# Interface mutations in a minibinder against Protein takeout

Target, Protein takeout from Obtectomera: MPSSILFSVNLVVKHELIGEPVERDGHTYMRMRDYRVKFVPKRVLLHFSNLFNGDKRLGDQMNLFLNENSDLVFNELKESYEKSLSSVFQDVTNKIFNSVPMNKIFPEDE

Starting binder: MSEFMEKAFRALAVISLLMISGKGLPPDVDNFEFEFGIDPSKGRVFRIDSEDVDVEEVIEDLEELLEEEEVDEEEKEVVRQLLELIKKVQ

The two are predicted to dock like this:
């Protein structure tokens, strides 16, 4: 039986957009060079179910040990989710920044 | 920040929340913060806390933008794609 994991976390999700201005048709647009999603957990609680073929005593002890190292466990698991979010958001934000000039995003003056 | 972009970033925060909740990271969260760094010179950061995000309100705001005369057709297409993505990740 496969084990499964449940997280309870306080999470900051940082979206970092790295881009540069480009001139197009008399307007300044942002060309995005990179989009990075980073999960920054403040507190991680986790539970792995069905460890040791469902042996409750051994499973409970293993979960206690893993929770003592919960930041490390979360850091091992988070990368796949970070990359999935980065990909989705890069696609969406590229469309936004290609369609909307920077002066509509950031009105620089009065 | 323009009203259009403010609503667009709030929609991105909703999508992030829904994707995280639906992708096997079900945060049992007291808070859930989003930080968007947009300016390549790093001086412009847009931050949203999860307490400030209401999925239904965001959807209503996006739908209102589709009826605004001041929002051009390229911007409305972006709004439609945001609405589509919200529906897909719900």
């Amino acid at each position: 039986m496969p084990s499964s994991i449940l997280f309870s976390v306080n999470l900051v999700v940082k979206h970092e957009l790295i881009g540069e201005p480009v001139e197009r048709d008399g307007h300044t647009y942002m060309r995005m060079r990179d989009y990075r999603v980073k999960f920054v957990p403040k507190r991680v609680l986790l539970h792995f179910s069905n460890l040791f073929n469902g042996d409750k005593r051994l499973g409970d002890q293993m979960n206690l040990f893993l929770n003592e190292n919960s930041d490390l466990v979360f850091n091992e698991l988070k990368e796949s989710y970070e990359k999935s979010l980065s990909s989705v958001f890069q696609d969406v934000t590229n469309k936004i920044f290609n369609s909307v000039p920077m002066n509509k995003i950031f009105p620089e003056d009065e | 920040m323009s009203e259009f972009m403010e609503k667009a970033f709030r929609a991105l925060a909703v999508i992030s929340l829904l994707m995280i909740s639906g992708k096997g990271l079900p945060p049992d969260v007291d808070n859930f913060e989003f930080e968007f760094g947009i300016d390549p010179s790093k001086g412009r950061v847009f931050r949203i806390d999860s307490e400030d995000v209401d999925v239904e309100e965001v959807i209503e705001d996006l739908e209102e933008l589709l009826e605004e005369e001041e929002v051009d057709e390229e911007e409305k297409e972006v709004v439609r794609q945001l609405l589509e993505l919200i529906k897909k990740v719900q």

In the starting model, binder helices 1 and 3 covered a largely hydrophobic helical face of the target, including L85, F89, V92 and I96. Binder strand 1 and the following loop ran along the target strand spanning L11 to L17. All structures and binding effects described here were computed, not measured.

## Round 1. E35D

With E35D, the binder's predicted hold on the target was essentially unchanged. This strand residue's backbone hydrogen bonds moved from target V13 and H15 to H15 and L17, and its contact with target K14 disappeared. The starting design remained the current lead.

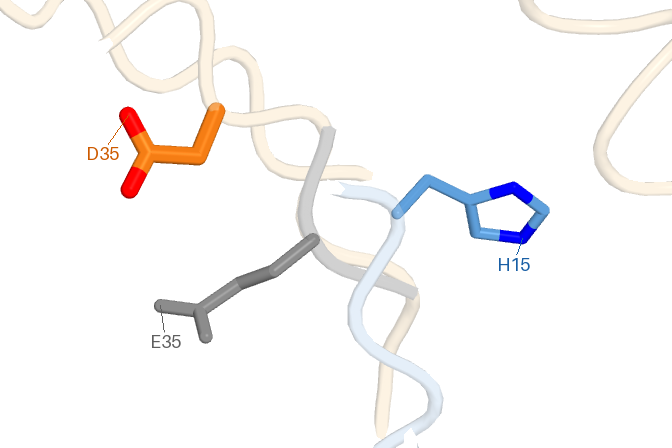
E35D near target H15, with the old binder overlaid on the new pose (old side chain gray, new orange, target blue). Here and below, any dashes link polar atoms that lie close in one sampled model; the text follows the consensus of the predictions, so the two can differ.

## Round 2. M5I

M5I was predicted to be a non-event for binding and was not kept. The helix 1 side chain retained target I105 and exchanged I96 for V100, apparently an even hydrophobic trade.

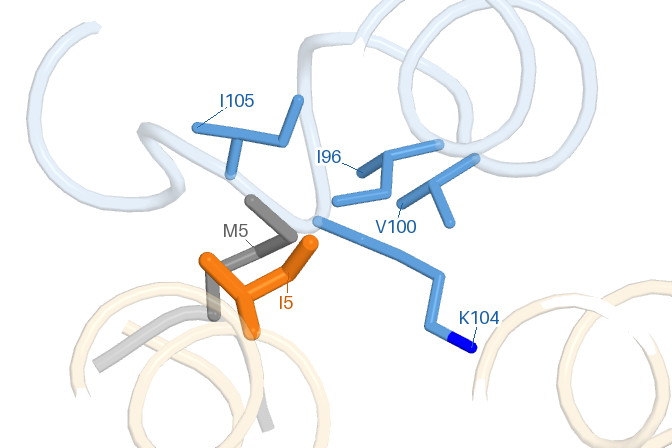
M5I with target I96, V100 and I105.

## Round 3. F9K, E75W, V78D

The F9K/E75W/V78D variant was expected to lose much of its affinity, and could not be placed reliably on the target. Binder F9 had lacked a stable partner, but on helix 3, E75 had formed a salt bridge with target K104, and V78 had touched target K95 and I96. Removing that bridge while charging hydrophobic positions was plausibly costly.

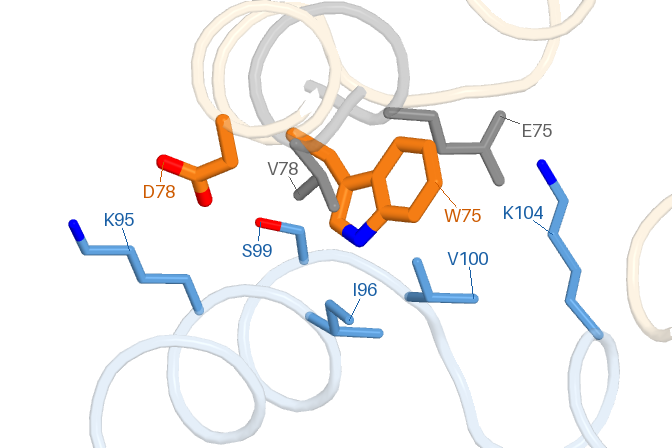
E75W and V78D overlaid on the earlier pose, near target K95, I96 and K104.

## Round 4. S2K, F34W, I38V

The computed binding outlook for S2K/F34W/I38V was negative. Binder K2 lost serine's hydrogen bond to the target K104 backbone, and W34 only grazed target V13 and H15. In the loop, the shorter V38 kept target M30 and F106 but lost L17.

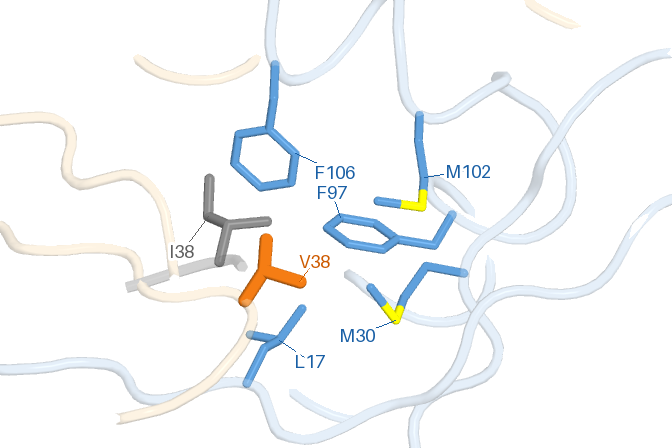
I38V with target L17, M30 and F106.

## Round 5. D39W

D39W made for a better predicted binder and became the current lead. The loop aspartate had no lasting contact, and tryptophan merely brushed target G19. The benefit may have been indirect: binder V29 and F34 gained target V13 and L17, respectively, although binder I38 lost target F106.

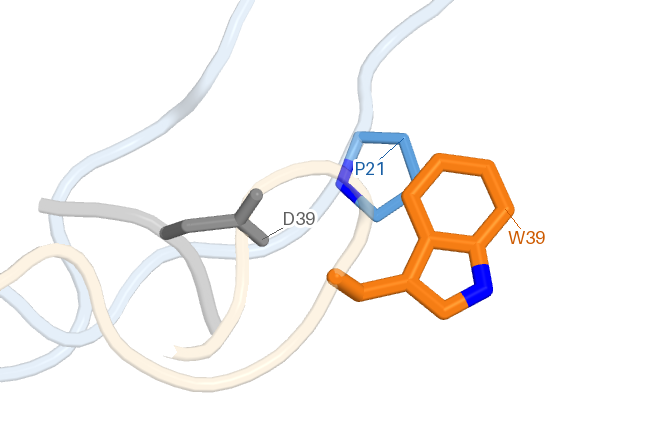
D39W near target P21, with the old binder overlaid on the new pose.

## Round 6. F34Y, F36L

With F34Y and F36L, the modelled hold loosened. Binder Y34 kept target H15 but lost L17. Loop residue F36 had nestled against target L17, F97 and F106, whereas leucine scarcely reached L17, suggesting that this patch suited an aromatic ring.

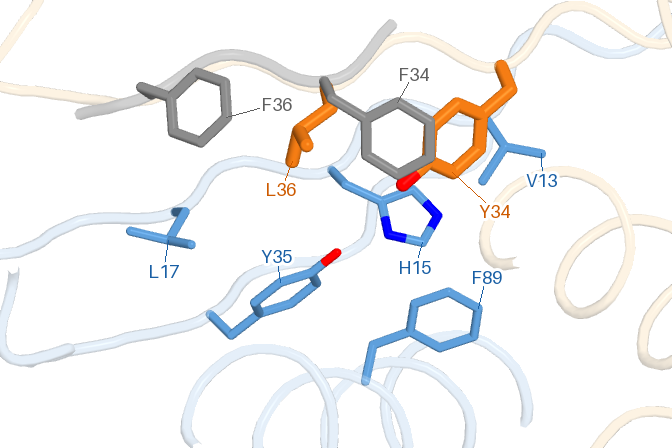
F34Y and F36L near target H15 and L17, with the old binder overlaid on the new pose.

## Round 7. E35D

In the D39W background, E35D was a predicted loss for binding. Its backbone bonds to target H15 and L17 persisted, and the close approach to like-charged target E16 disappeared. However, binder S2 lost its backbone bond to target I105 and binder F34 lost target L17, perhaps outweighing that relief.

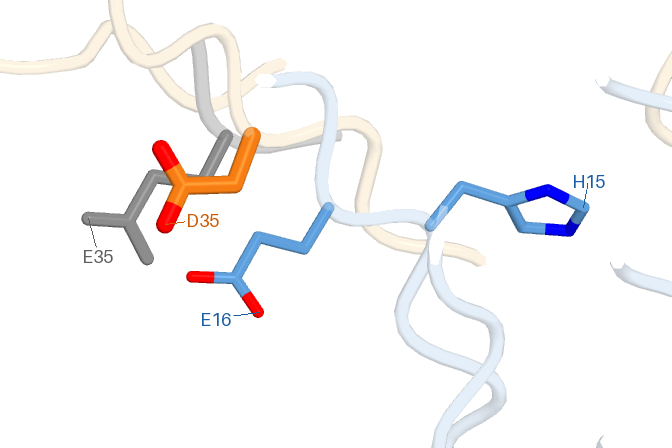
E35D with target H15 and E16.

## Round 8. S16A, P26Q, V29A

The S16A/P26Q/V29A variant was expected to lose affinity. Binder A16 still touched target F89, and loop residue Q26 gained backbone bonds to target F7 and V9. These apparently did not offset the loop's losses: A29, L25 and D28 parted from target V13, F39 and L11, respectively.

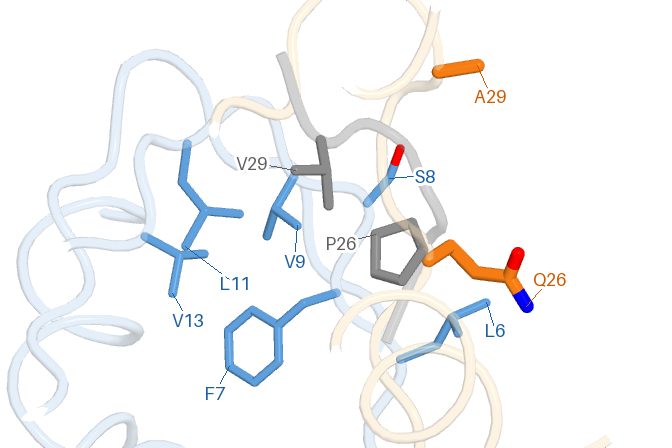
P26Q and V29A with target F7, V9 and V13.

## Round 9. L12N, P26A, V29I

For L12N/P26A/V29I, the predicted outlook was unfavorable. Binder I29 added target L11, but A26 only skimmed target V9, where proline had rested. On helix 1, N12 set a polar amide against target F89, probably a poor substitute for leucine.

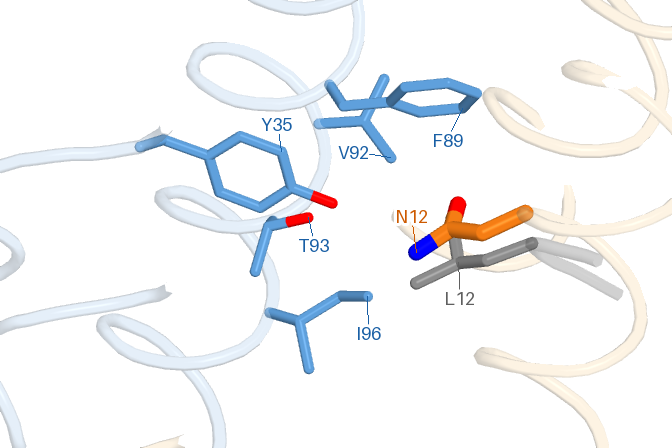
L12N with target F89 and V92.

## Round 10. N31R, E35D, G43E

Together, N31R, E35D and G43E made for a better modelled binder, which became the current lead. Both strand positions kept their backbone bonds, and loop position 43 still lacked a partner. Binder W39 gained target M102 and binder D30 gained target N10, while a salt bridge and a backbone bond were lost elsewhere. The contacts did not clearly explain the gain, and E35D alone had not helped.

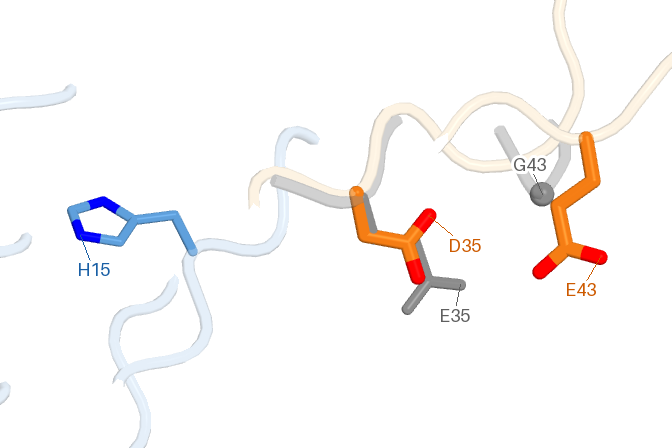
E35D and G43E with target H15.

## Round 11. S16L

With S16L, the predicted hold loosened sharply. On helix 1, leucine added target V13 and L85 to serine's contact with F89, while binder I20 lost target F39. The added contacts did not account for this result; leucine's shape or lack of polarity may have fitted poorly.

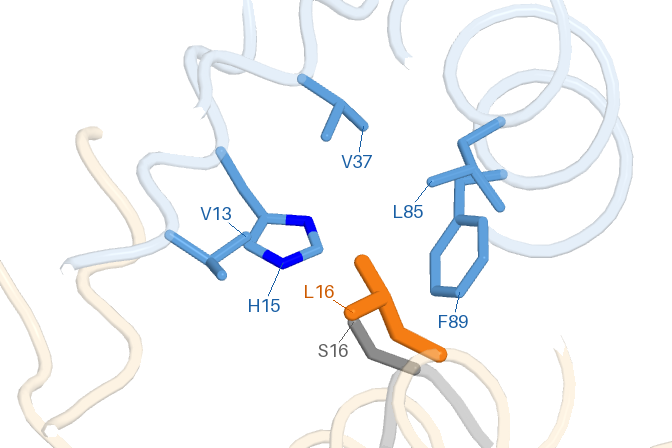
S16L with target V13, L85 and F89.

## Round 12. M5K

M5K was computed to be a large loss for binding. Methionine had lain against target I96, V100 and I105, whereas lysine only grazed I105 and F106, and binder S2 lost its backbone bond to I105. Since isoleucine had been tolerated earlier, charge in this hydrophobic patch was the likely problem.

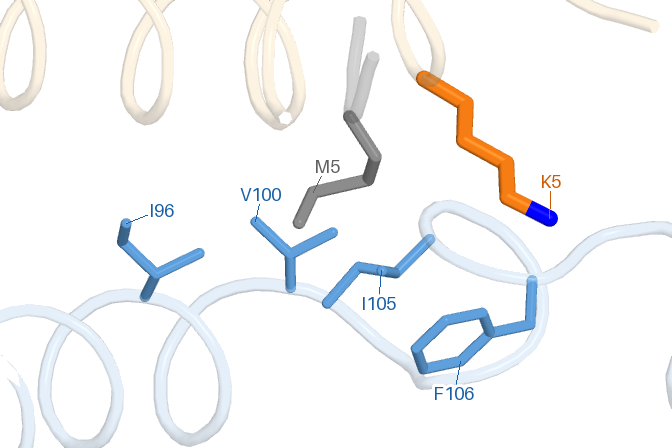
M5K with target I96, V100 and I105.

## Round 13. F4I, S16H

The F4I/S16H variant was expected to gain affinity and became the current lead. Binder position 4 lost a marginal contact with target V100. Binder H16 kept target F89, added V13 and F39, and hydrogen-bonded to H15. Elsewhere, binder M1 engaged target I105 and E108, and binder R44 formed a salt bridge with target D109. A polar ring may have supplied what leucine could not, although neither mutation was tested alone.

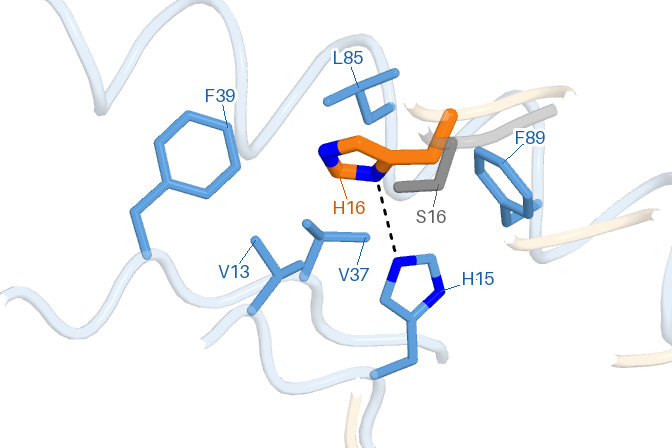
S16H with target V13, H15, F39 and F89.

## Round 14. L12F, I15K

The modelled outlook for L12F/I15K was negative. Both helix 1 positions kept target F89, and phenylalanine also reached Y35 and V92. A charge beside F89, or the extra bulk, may have been unfavorable; binder M1 also lost target I105 and E108.

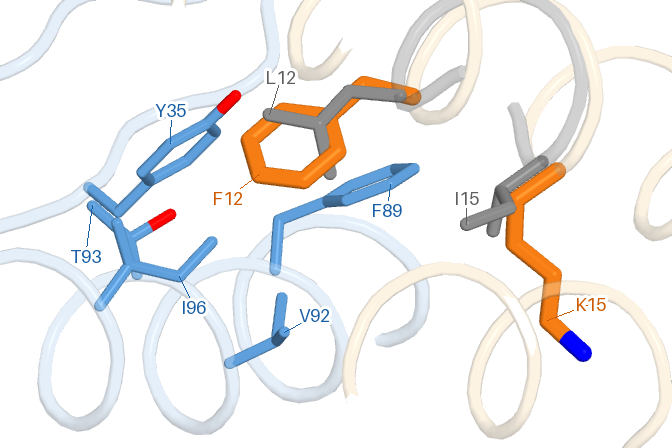
L12F and I15K with target Y35, F89 and V92.

## Round 15. K23R

K23R made for an essentially unchanged binder in the prediction and was not kept. This loop residue lost its contacts with target Y81, possibly offset by binder L25 and P26 gaining target F7 and F39.

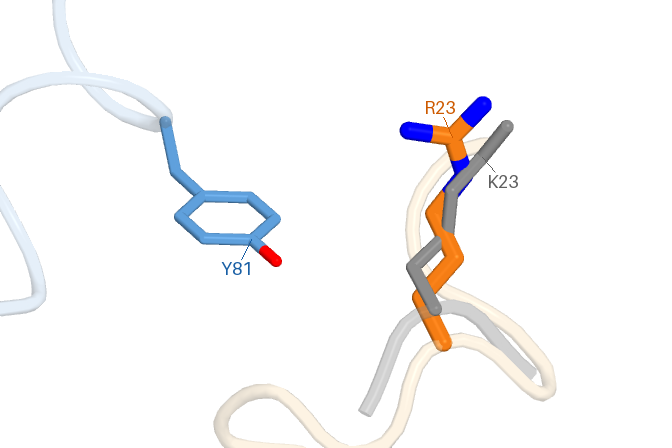
K23R with target Y81.

## Round 16. L12R, R31Q, V78I

With L12R, R31Q and V78I, the predicted hold weakened greatly, and no trustworthy binding geometry emerged. Binder L12, R31 and V78 had rested against target F89, V12 and I96, respectively. Arginine facing hydrophobic F89 was a plausible but unisolated cause.

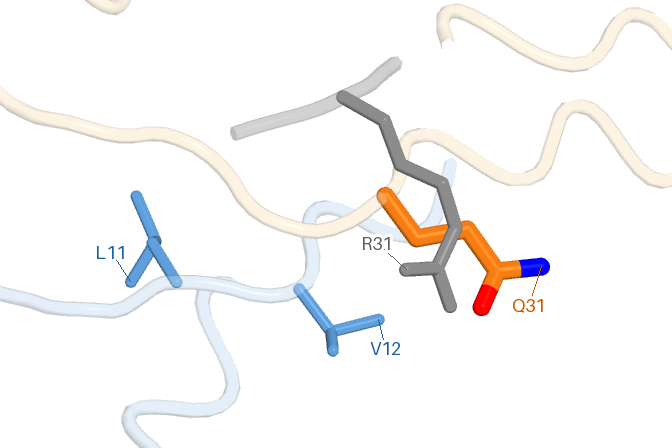
R31Q with target L11 and V12.

## Round 17. L25K, R44N, V78L

L25K/R44N/V78L amounted to a predicted loss for binding. Binder L78 preserved the contact with target I96, so the loops seemed likelier causes: K25 left target Y81, and N44 lost both target F106 and the D109 salt bridge.

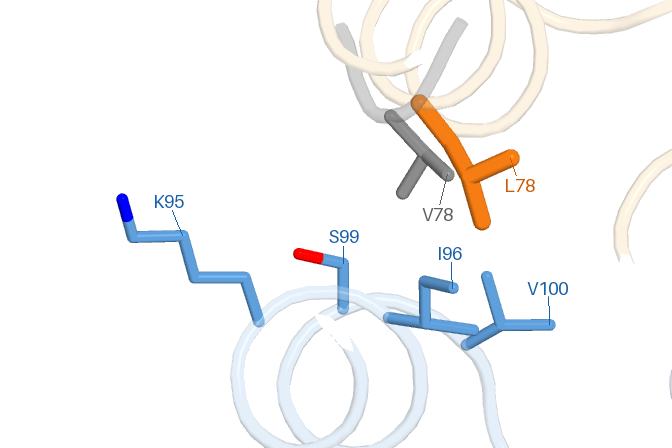
V78L with target K95 and I96.

## Round 18. P27K, E74N, V78K

The P27K/E74N/V78K variant was expected to lose affinity. Binder K78 kept target I96 and added hydrogen bonds to N98 and the K95 backbone, while position 74 stayed peripheral. Binder K27 lost target L11 and binder F36 lost target F97, nonpolar contacts that the new bonds apparently could not replace.

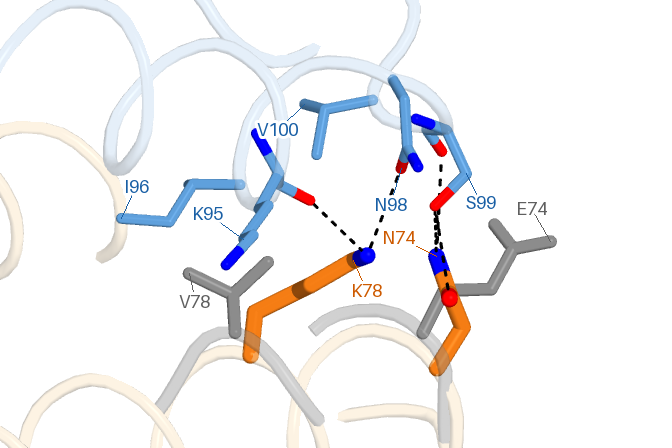
V78K and E74N with target K95, N98 and S99.

## Final design and target preferences

The best design came from round 13, carried F4I, S16H, N31R, E35D, D39W and G43E, and was predicted to bind far better than the start, with a confidently modelled interface.

Final binder: MSEIMEKAFRALAVIHLLMISGKGLPPDVDRFEFDFGIWPSKERVFRIDSEDVDVEEVIEDLEELLEEEEVDEEEKEVVRQLLELIKKVQ

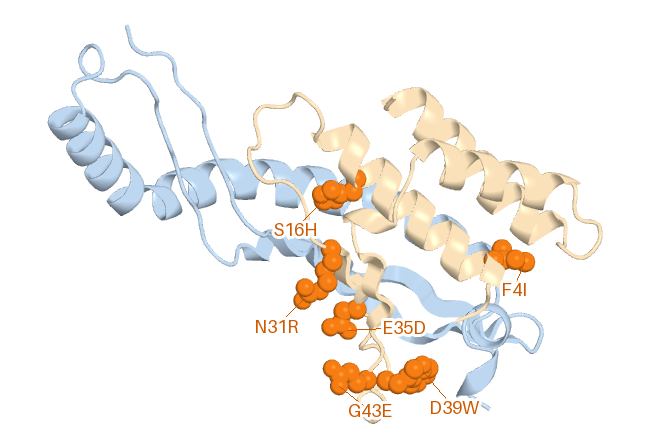
The final complex, with the target pale blue, the binder pale orange and mutated side chains as orange spheres.

The predictions favored hydrophobic binder residues against the target helices: M5 at I105, L12 and I15 at F89, M19 at L85 and V88, and V78 at I96. At binder position 16, they favored the design with histidine, which combined nonpolar contacts with a hydrogen bond to target H15.

Binder residues 30 to 35 paired with the target strand through their backbone. On either side, the favored binder loops carried nonpolar L25, P27 and V29 and aromatic F36 and W39. Complementary charges completed the interface, with binder D72 and E75 facing target K104, and binder K42 and R44 facing target D109.

The clearest changes to avoid were lysine at binder position 5 and leucine at 16. Combined mutations also argued, less directly, against polar or charged residues at 12, 15 and 78, a smaller side chain at 36, and removal of the salt bridges at 44 and 75.